Minibinder variants against a DUF192 domain-containing protein

The target was a DUF192 domain-containing protein from Alphaproteobacteria.

Target sequence: MQRVAVAFVVMLTASLSATAAEVQPLEIVTKSGVHVFSVEMAKTEQERATGLMYRKELAEGRGMLFDFSPEQQVSMWMKNTFIPLDMIFIRSDGRILRIAENTEPHSEKIISSGGLAKGVLEVIGGTARKYGIQAGDRVAHPLFGTR

Starting binder sequence: RNEGEVAVIDEEGTEFRVQWERQRDEDGRPYLEVFLMYDRNSPPLTRERIARVIADALEVDEAAVLANMEVNPPQPGPRFNVTLVRLDNIEINL

Modelled complex:
Amino acid sequence: MQRVAVAFVVMLTASLSATAAEVQPLEIVTKSGVHVFSVEMAKTEQERATGLMYRKELAEGRGMLFDFSPEQQVSMWMKNTFIPLDMIFIRSDGRILRIAENTEPHSEKIISSGGLAKGVLEVIGGTARKYGIQAGDRVAHPLFGTR
Amino acid sequence: RNEGEVAVIDEEGTEFRVQWERQRDEDGRPYLEVFLMYDRNSPPLTRERIARVIADALEVDEAAVLANMEVNPPQPGPRFNVTLVRLDNIEINL
Repeated sequence: MQRVAVAFVVMLTASLSATAAEVQPLEIVTKSGVHVFSVEMAKTEQERATGLMYRKELAEGRGMLFDFSPEQQVSMWMKNTFIPLDMIFIRSDGRILRIAENTEPHSEKIISSGGLAKGVLEVIGGTARKYGIQAGDRVAHPLFGTR
Repeated sequence: RNEGEVAVIDEEGTEFRVQWERQRDEDGRPYLEVFLMYDRNSPPLTRERIARVIADALEVDEAAVLANMEVNPPQPGPRFNVTLVRLDNIEINL
């Protein structure tokens, strides 16, 4: 087993993945109150393509915000994704367009936004039901010009 | 069945993964939601080619597909393109 050369190649791949993520606060205003999340940002094509793939867990209150600027119709899937997610599709004005709840791990079924979205928020499956998050609710985050 | 996926290879040798799902609009009218997944380096698809791929995959009349389809702009995926098509007034037996 090549100890250093193989480890160096693997470490480079891991390093590139680790340096791409950033974390920002995000708020969702619902009828039950304001709910705050700490989200990783997926801004580049590579970051969006990887998403939350291979994650063994995602804590409540954590998530990933995919930046699809400019506003466009987007397609997501659960390929290589081990944990169930709620996918929250968000318009350019920060209003929630659609929520795909408890998406099936490993599924390669395309999940479309069903309209123009600027961002997609992925959180642990069941979050939308737990906090009463629904279409029309407002997301506060700089991506949408709403904070 | 309310959803499925069919793989086809068209006359130009391009492999398509065709996902479909039965849907209803706000008035309760049924329609089919169809996603064509194909190589991101493929040239843009013509309406005729899209209709033929769907007709082959879903085993329906090509002229009926062409007449009843609404094609959305393609969107890139991680390793493929996706073309979303809405089909009204088409019955399938899959």

All structures and outcomes below are model predictions, and none was tested by experiment.

The first mutant changed binder phenylalanine 80 to asparagine, and predicted affinity stayed about the same. From its strand, Phe80 had rested against the target's Trp77 and Ile110, whereas Asn80 found no lasting partner. The phenyl ring apparently contributed little despite those contacts. The starting sequence remained the working design.

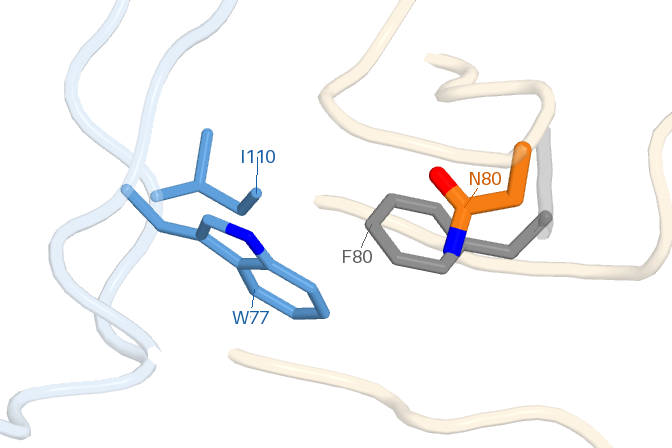
Phenylalanine 80 to asparagine, with the old side chain in gray, the new one in orange, and target Trp77 and Ile110 in blue. Only one of the repeated predictions is pictured each time, with dashes for its possible hydrogen bonds; the text goes by what most predictions agree on, which may be fewer bonds.

Changing methionine 37 to isoleucine, on another binder strand, was predicted to improve binding. Met37 had reached target Trp77 and Ile110, while Ile37 met only Ile110, so added contact did not explain the gain. Isoleucine is less flexible and favors strands, and it may have steadied this part of the binder. The edit entered the working design.

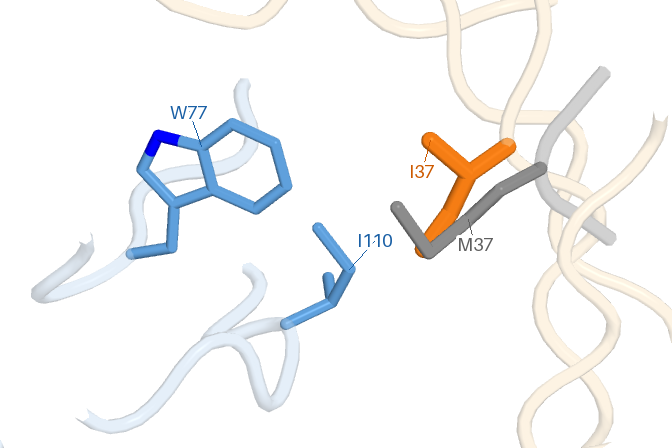
Methionine 37 to isoleucine, beside target Trp77 and Ile110.

With binder phenylalanine 80 changed to tyrosine, predicted affinity increased greatly. Phe80 had lain against target Trp77 and Ile110, but Tyr80 only grazed Trp77 and Lys79. Elsewhere, binder Glu33 gained a hydrogen bond to target Ser112, and binder Glu3 and Leu84 settled against target Lys109 and Gln73, respectively. Binder Gln75 lost its packing with target Gln73 and Val74 and a hydrogen bond to Ser75. The benefit may have come from this wider rearrangement, since the ring's own contacts did not account for it. Tyr80 was carried forward.

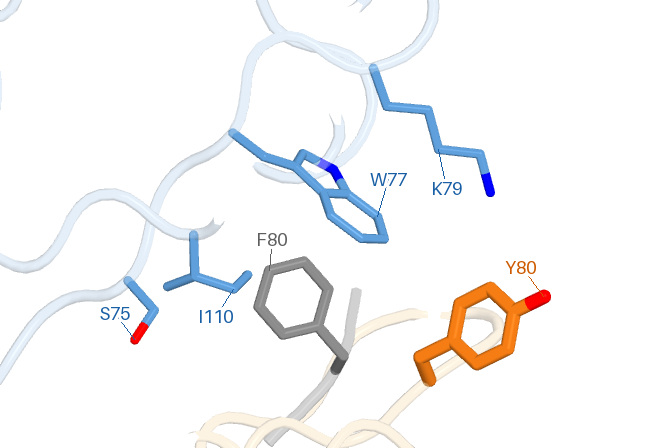
Phenylalanine 80 to tyrosine, with target Ser75, Trp77, Lys79 and Ile110.

The mutant taking binder phenylalanine 35 to isoleucine came out far behind in the prediction. The strand residue Phe35 had covered target Ile110 and Ser112; Ile35 kept only Ile110, and the binder shifted. Binder Arg17 traded its salt bridge and packing with target Glu108 for a hydrogen bond to that residue's backbone. Binder Glu3 lost its packing with target Lys109, although binder Gln19 gained some with Ile110 and binder Glu26 paired with target Arg91. A side chain branched close to the backbone may have fitted poorly here. Phe35 was retained.

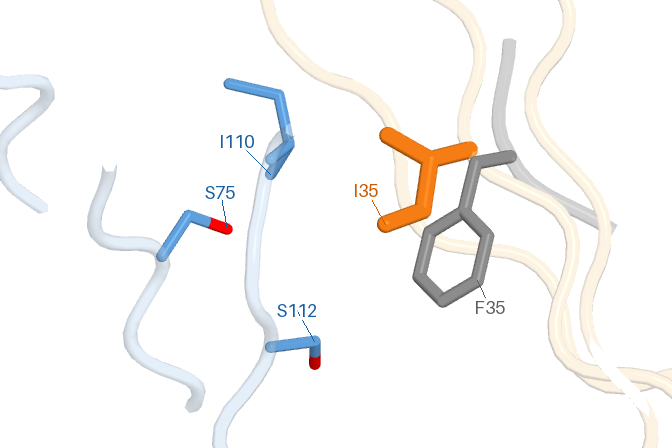
Phenylalanine 35 to isoleucine, near target Ser75, Ile110 and Ser112.

Binder proline 78 to glycine and asparagine 81 to leucine were tried together, and predicted affinity increased. In its loop, Pro78 had leaned on target Gln46 and Ala49, while Gly78 just brushed the helical Ala49. Nearby, binder Pro76 gained contact with target Glu45. Strand position 81 had no stable target contact before or after. Glycine may have let the loop settle, or leucine may have supported the strand, but their effects could not be separated. Both joined the working design.

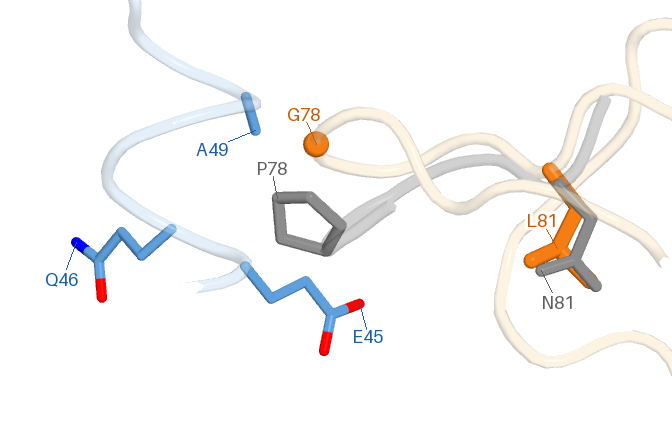
Proline 78 to glycine and asparagine 81 to leucine, with target Glu45, Gln46 and Ala49.

Combining glutamate 21 to tyrosine with glutamine 75 to tyrosine, both on binder strands, was predicted to impair binding severely. Glu21 had only skimmed target Lys109, whereas Tyr21 lay against it and hydrogen-bonded to the Ile110 backbone. Gln75 had packed against target Ser75 and bonded to its backbone, but Tyr75 hardly reached that residue. The binder also moved. Losing the glutamine's hydrogen bond was a plausible cause, though either bulky ring could have disturbed the fit. Neither edit was kept.

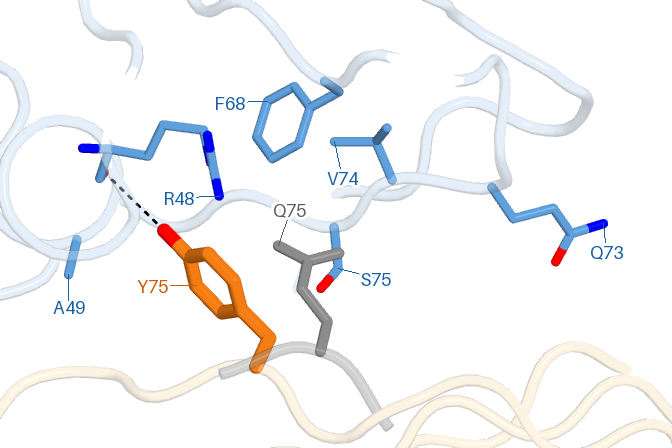
Glutamine 75 to tyrosine, among target Arg48, Ala49, Phe68, Gln73, Val74 and Ser75.

When binder glutamine 75 alone was changed to histidine, predicted affinity decreased sharply. His75 touched target Gln73, Val74 and Ser75 and hydrogen-bonded to Ser75, but the bond to the backbone was gone. As the binder repositioned, its Glu33, Pro76 and Val82 lost their respective contacts with target Ser112, Glu45 and Ile110. This suggested that the reach and geometry of the glutamine amide mattered more than extra local packing. Gln75 stayed.

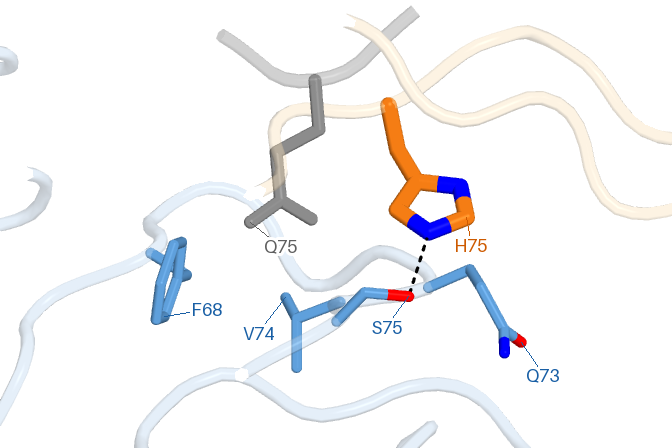
Glutamine 75 to histidine, with target Phe68, Gln73, Val74 and Ser75.

Returning binder isoleucine 37 to methionine put the mutant behind in the prediction. Met37 regained target Trp77 while keeping Ile110, and binder Arg17 lost its packing against target Glu108. The result agreed with the earlier comparison at this position: reaching Trp77 seemed less useful than having a compact, strand-favoring residue. The working design kept Ile37.

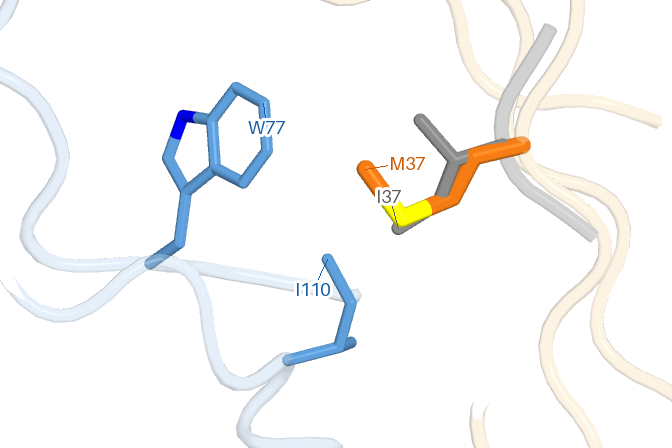
Isoleucine 37 to methionine, beside target Trp77 and Ile110.

Binder glutamate 21 to aspartate, paired with arginine 40 to glutamine, left predicted binding essentially unchanged. The shorter Asp21 gave up a faint contact with target Lys109, and Gln40 lost the salt bridge that Arg40 had made from its loop to the target's helical Glu45. Charge pairs on flexible loops often yield little because water competes for them, which may have applied here. The edits were not adopted.

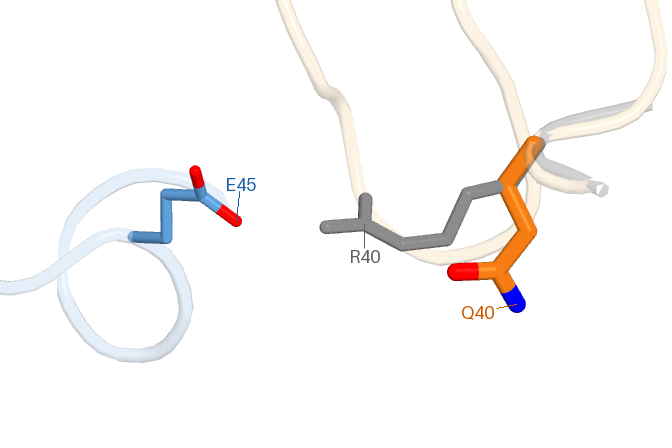
Arginine 40 to glutamine, near target Glu45.

The mutant changing binder asparagine 72 to tyrosine came out about level in the prediction. Old and new side chains alike rested against target Gln73. This strand position appeared to have room for an aromatic ring, but the ring found no additional partner, and Asn72 remained in the working design.

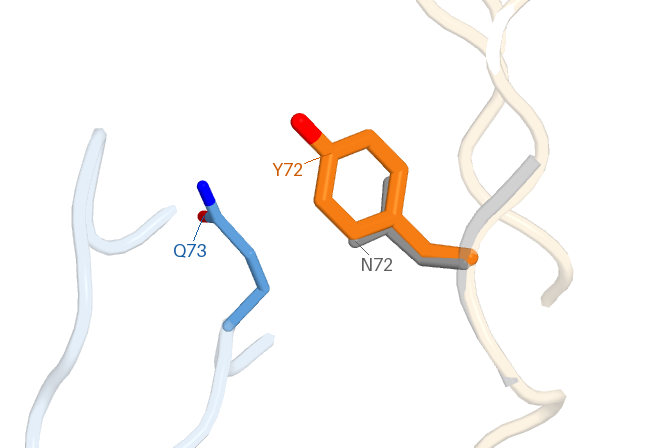
Asparagine 72 to tyrosine, beside target Gln73.

Predicted affinity also held steady on changing binder phenylalanine 35 to aspartate. Asp35 stayed in contact with target Ile110 and lost Ser112, just as Ile35 had. The missing ring and Ser112 contact were therefore unlikely to explain isoleucine's large penalty, and its branched shape became the more plausible cause. The edit was not carried forward.

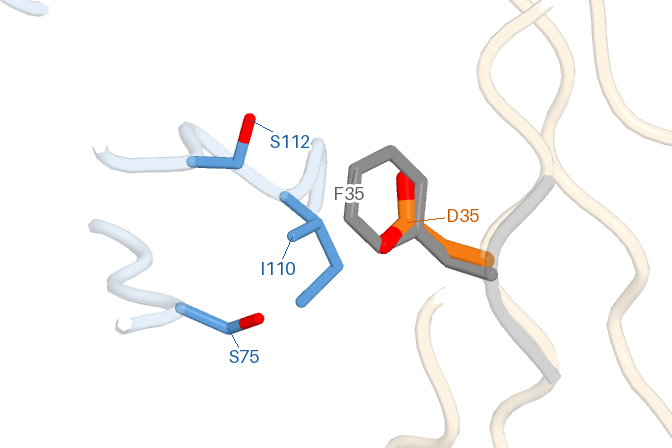
Phenylalanine 35 to aspartate, with target Ser75, Ile110 and Ser112.

Editing binder glutamine 19 to lysine brought a large decrease in predicted affinity. From its strand, Gln19 had hydrogen-bonded to the backbone of target Glu108 and Ile110 and lain along Lys109. The mutant could not be placed reliably on the target, so its contacts were unknown. An amide both donates and accepts hydrogen bonds, while lysine's charged end only donates, and that difference may have undone the backbone pairing. Gln19 was retained.

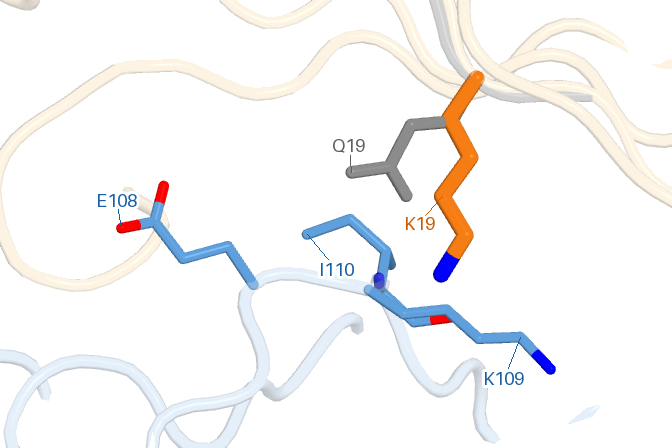
Glutamine 19 to lysine, overlaid on the working design's pose, with target Glu108, Lys109 and Ile110.

Binder asparagine 72 to glycine was predicted to impair binding greatly. The contact from position 72 to target Gln73 disappeared, and the binder sat differently. Its Arg40, Gln75 and Val82 gained packing with target Glu45, Gln73 and Ser75, respectively. However, binder Gln75 lost its hydrogen bond to the target Ser75 backbone, Glu33 its bond to target Ser112, and Glu3 its packing with target Lys109. Since tyrosine had been tolerated, the position probably needed a side chain for support, or glycine loosened the strand. Asn72 stayed.

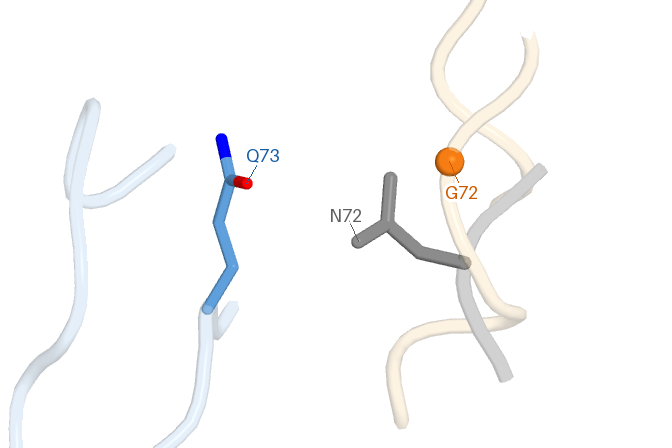
Asparagine 72 to glycine, beside target Gln73.

With binder glutamine 19 changed to tyrosine, the mutant fell far behind in the prediction. No trustworthy arrangement of the complex emerged, leaving the new contacts undefined. A neutral ring had now fared as poorly as lysine, which pointed to the loss of glutamine's bonds to the target Glu108 and Ile110 backbone as the likely shared problem. The working design was unchanged.

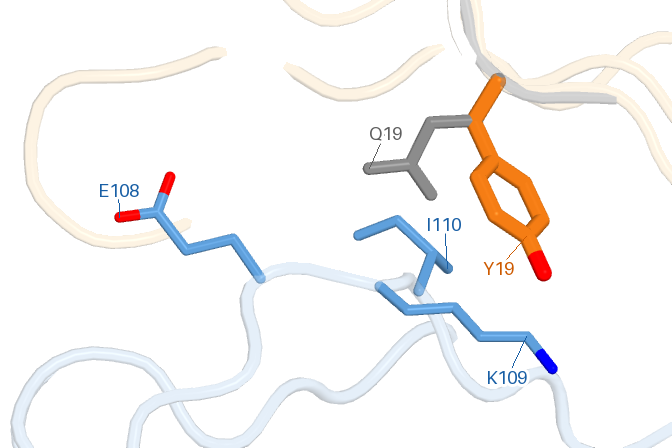
Glutamine 19 to tyrosine, overlaid on the working design's pose, with target Glu108, Lys109 and Ile110.

Changing glutamate 3 to asparagine, on the binder's first strand, made little difference to predicted affinity. Glu3 had packed against target Lys109 and formed a salt bridge with it, and the neutral Asn3 preserved only the packing. The charge pair thus seemed dispensable. With no gain from the edit, Glu3 was kept.

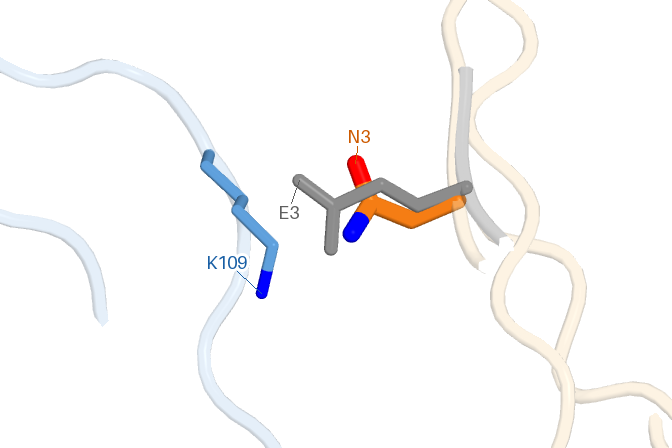
Glutamate 3 to asparagine, next to target Lys109.

A mutant combining binder phenylalanine 35 to alanine and proline 76 to alanine was predicted to bind about as well as the working design. Ala35 still touched target Ile110 but no longer Ser112, which binder Leu84 now contacted. On its strand, Ala76 maintained the proline's contact with target Glu45. Neither ring appeared essential in this combination, and neither edit was taken up.

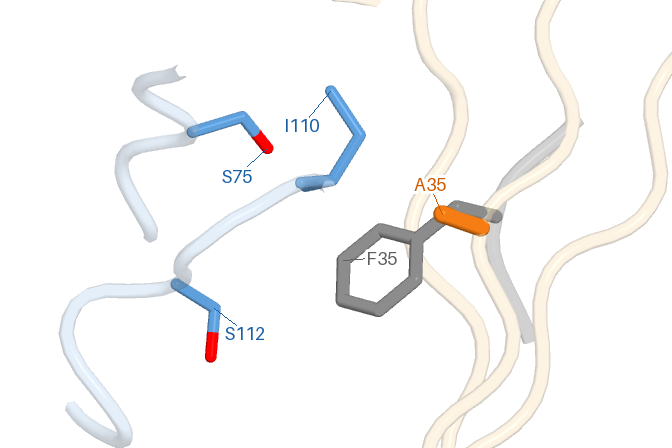
Phenylalanine 35 to alanine, with target Ser75, Ile110 and Ser112.

Binder glutamate 3 to aspartate together with arginine 40 to isoleucine came out roughly even in the prediction. Asp3 kept the packing and salt bridge with target Lys109, while Ile40 lost the bridge to target Glu45 and made no persistent contact in its place. As with glutamine at position 40, removing the charge seemed to cost little. These edits were left out.

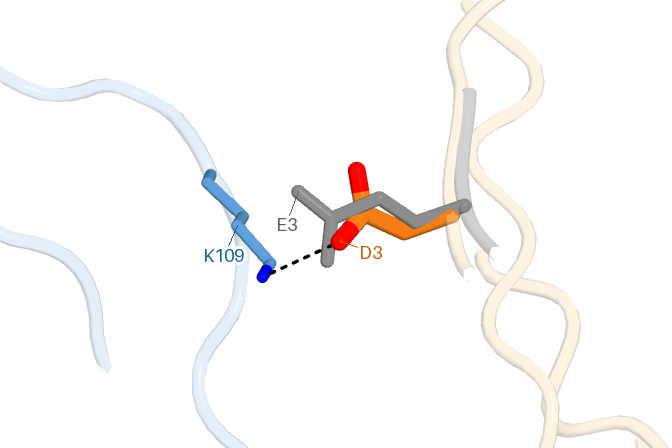
Glutamate 3 to aspartate, next to target Lys109.

The best design overall carried methionine 37 to isoleucine, proline 78 to glycine, phenylalanine 80 to tyrosine and asparagine 81 to leucine. It came out far ahead of the starting design in the prediction, and its interface was modelled with confidence.

Final binder sequence: RNEGEVAVIDEEGTEFRVQWERQRDEDGRPYLEVFLIYDRNSPPLTRERIARVIADALEVDEAAVLANMEVNPPQPGGRYLVTLVRLDNIEINL

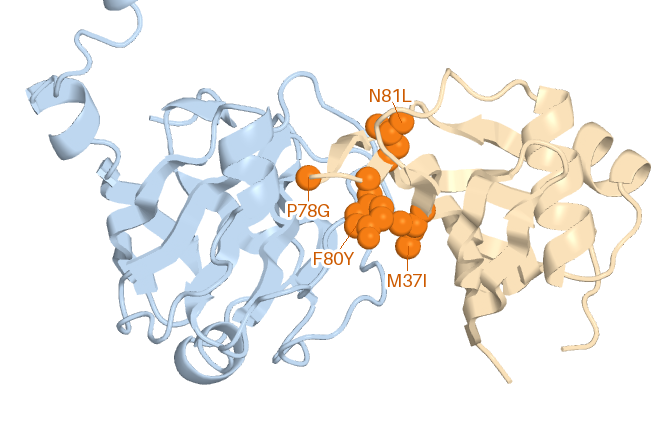
The whole final complex, with the target in pale blue, the binder in pale orange, and side chains that differ from the start as orange spheres.

Against this target, the predictions favored a binder whose strands presented glutamines to the target's backbone: Gln19 to target Glu108 and Ile110, and Gln75 to target Ser75. At the hydrophobic patch formed by target Trp77 and Ile110, they preferred isoleucine over methionine at binder position 37 and strongly preferred tyrosine over phenylalanine at 80. Binder Gly78 and Leu81 were favored as a pair. Binder position 72 appeared to need a side chain against target Gln73, with asparagine or tyrosine serving about equally, while position 35 accepted phenylalanine, aspartate or, in a paired mutant, alanine.

The salt bridges from binder positions 3 and 40 could each be given up with little predicted effect. The edits to avoid were lysine or tyrosine at 19, histidine at 75, tyrosines at 21 and 75 together, isoleucine at 35 and glycine at 72. Each displaced the binder or left its placement uncertain, so the predictions favored preserving the glutamine hydrogen bonds and the binder's overall seating over adding local contacts.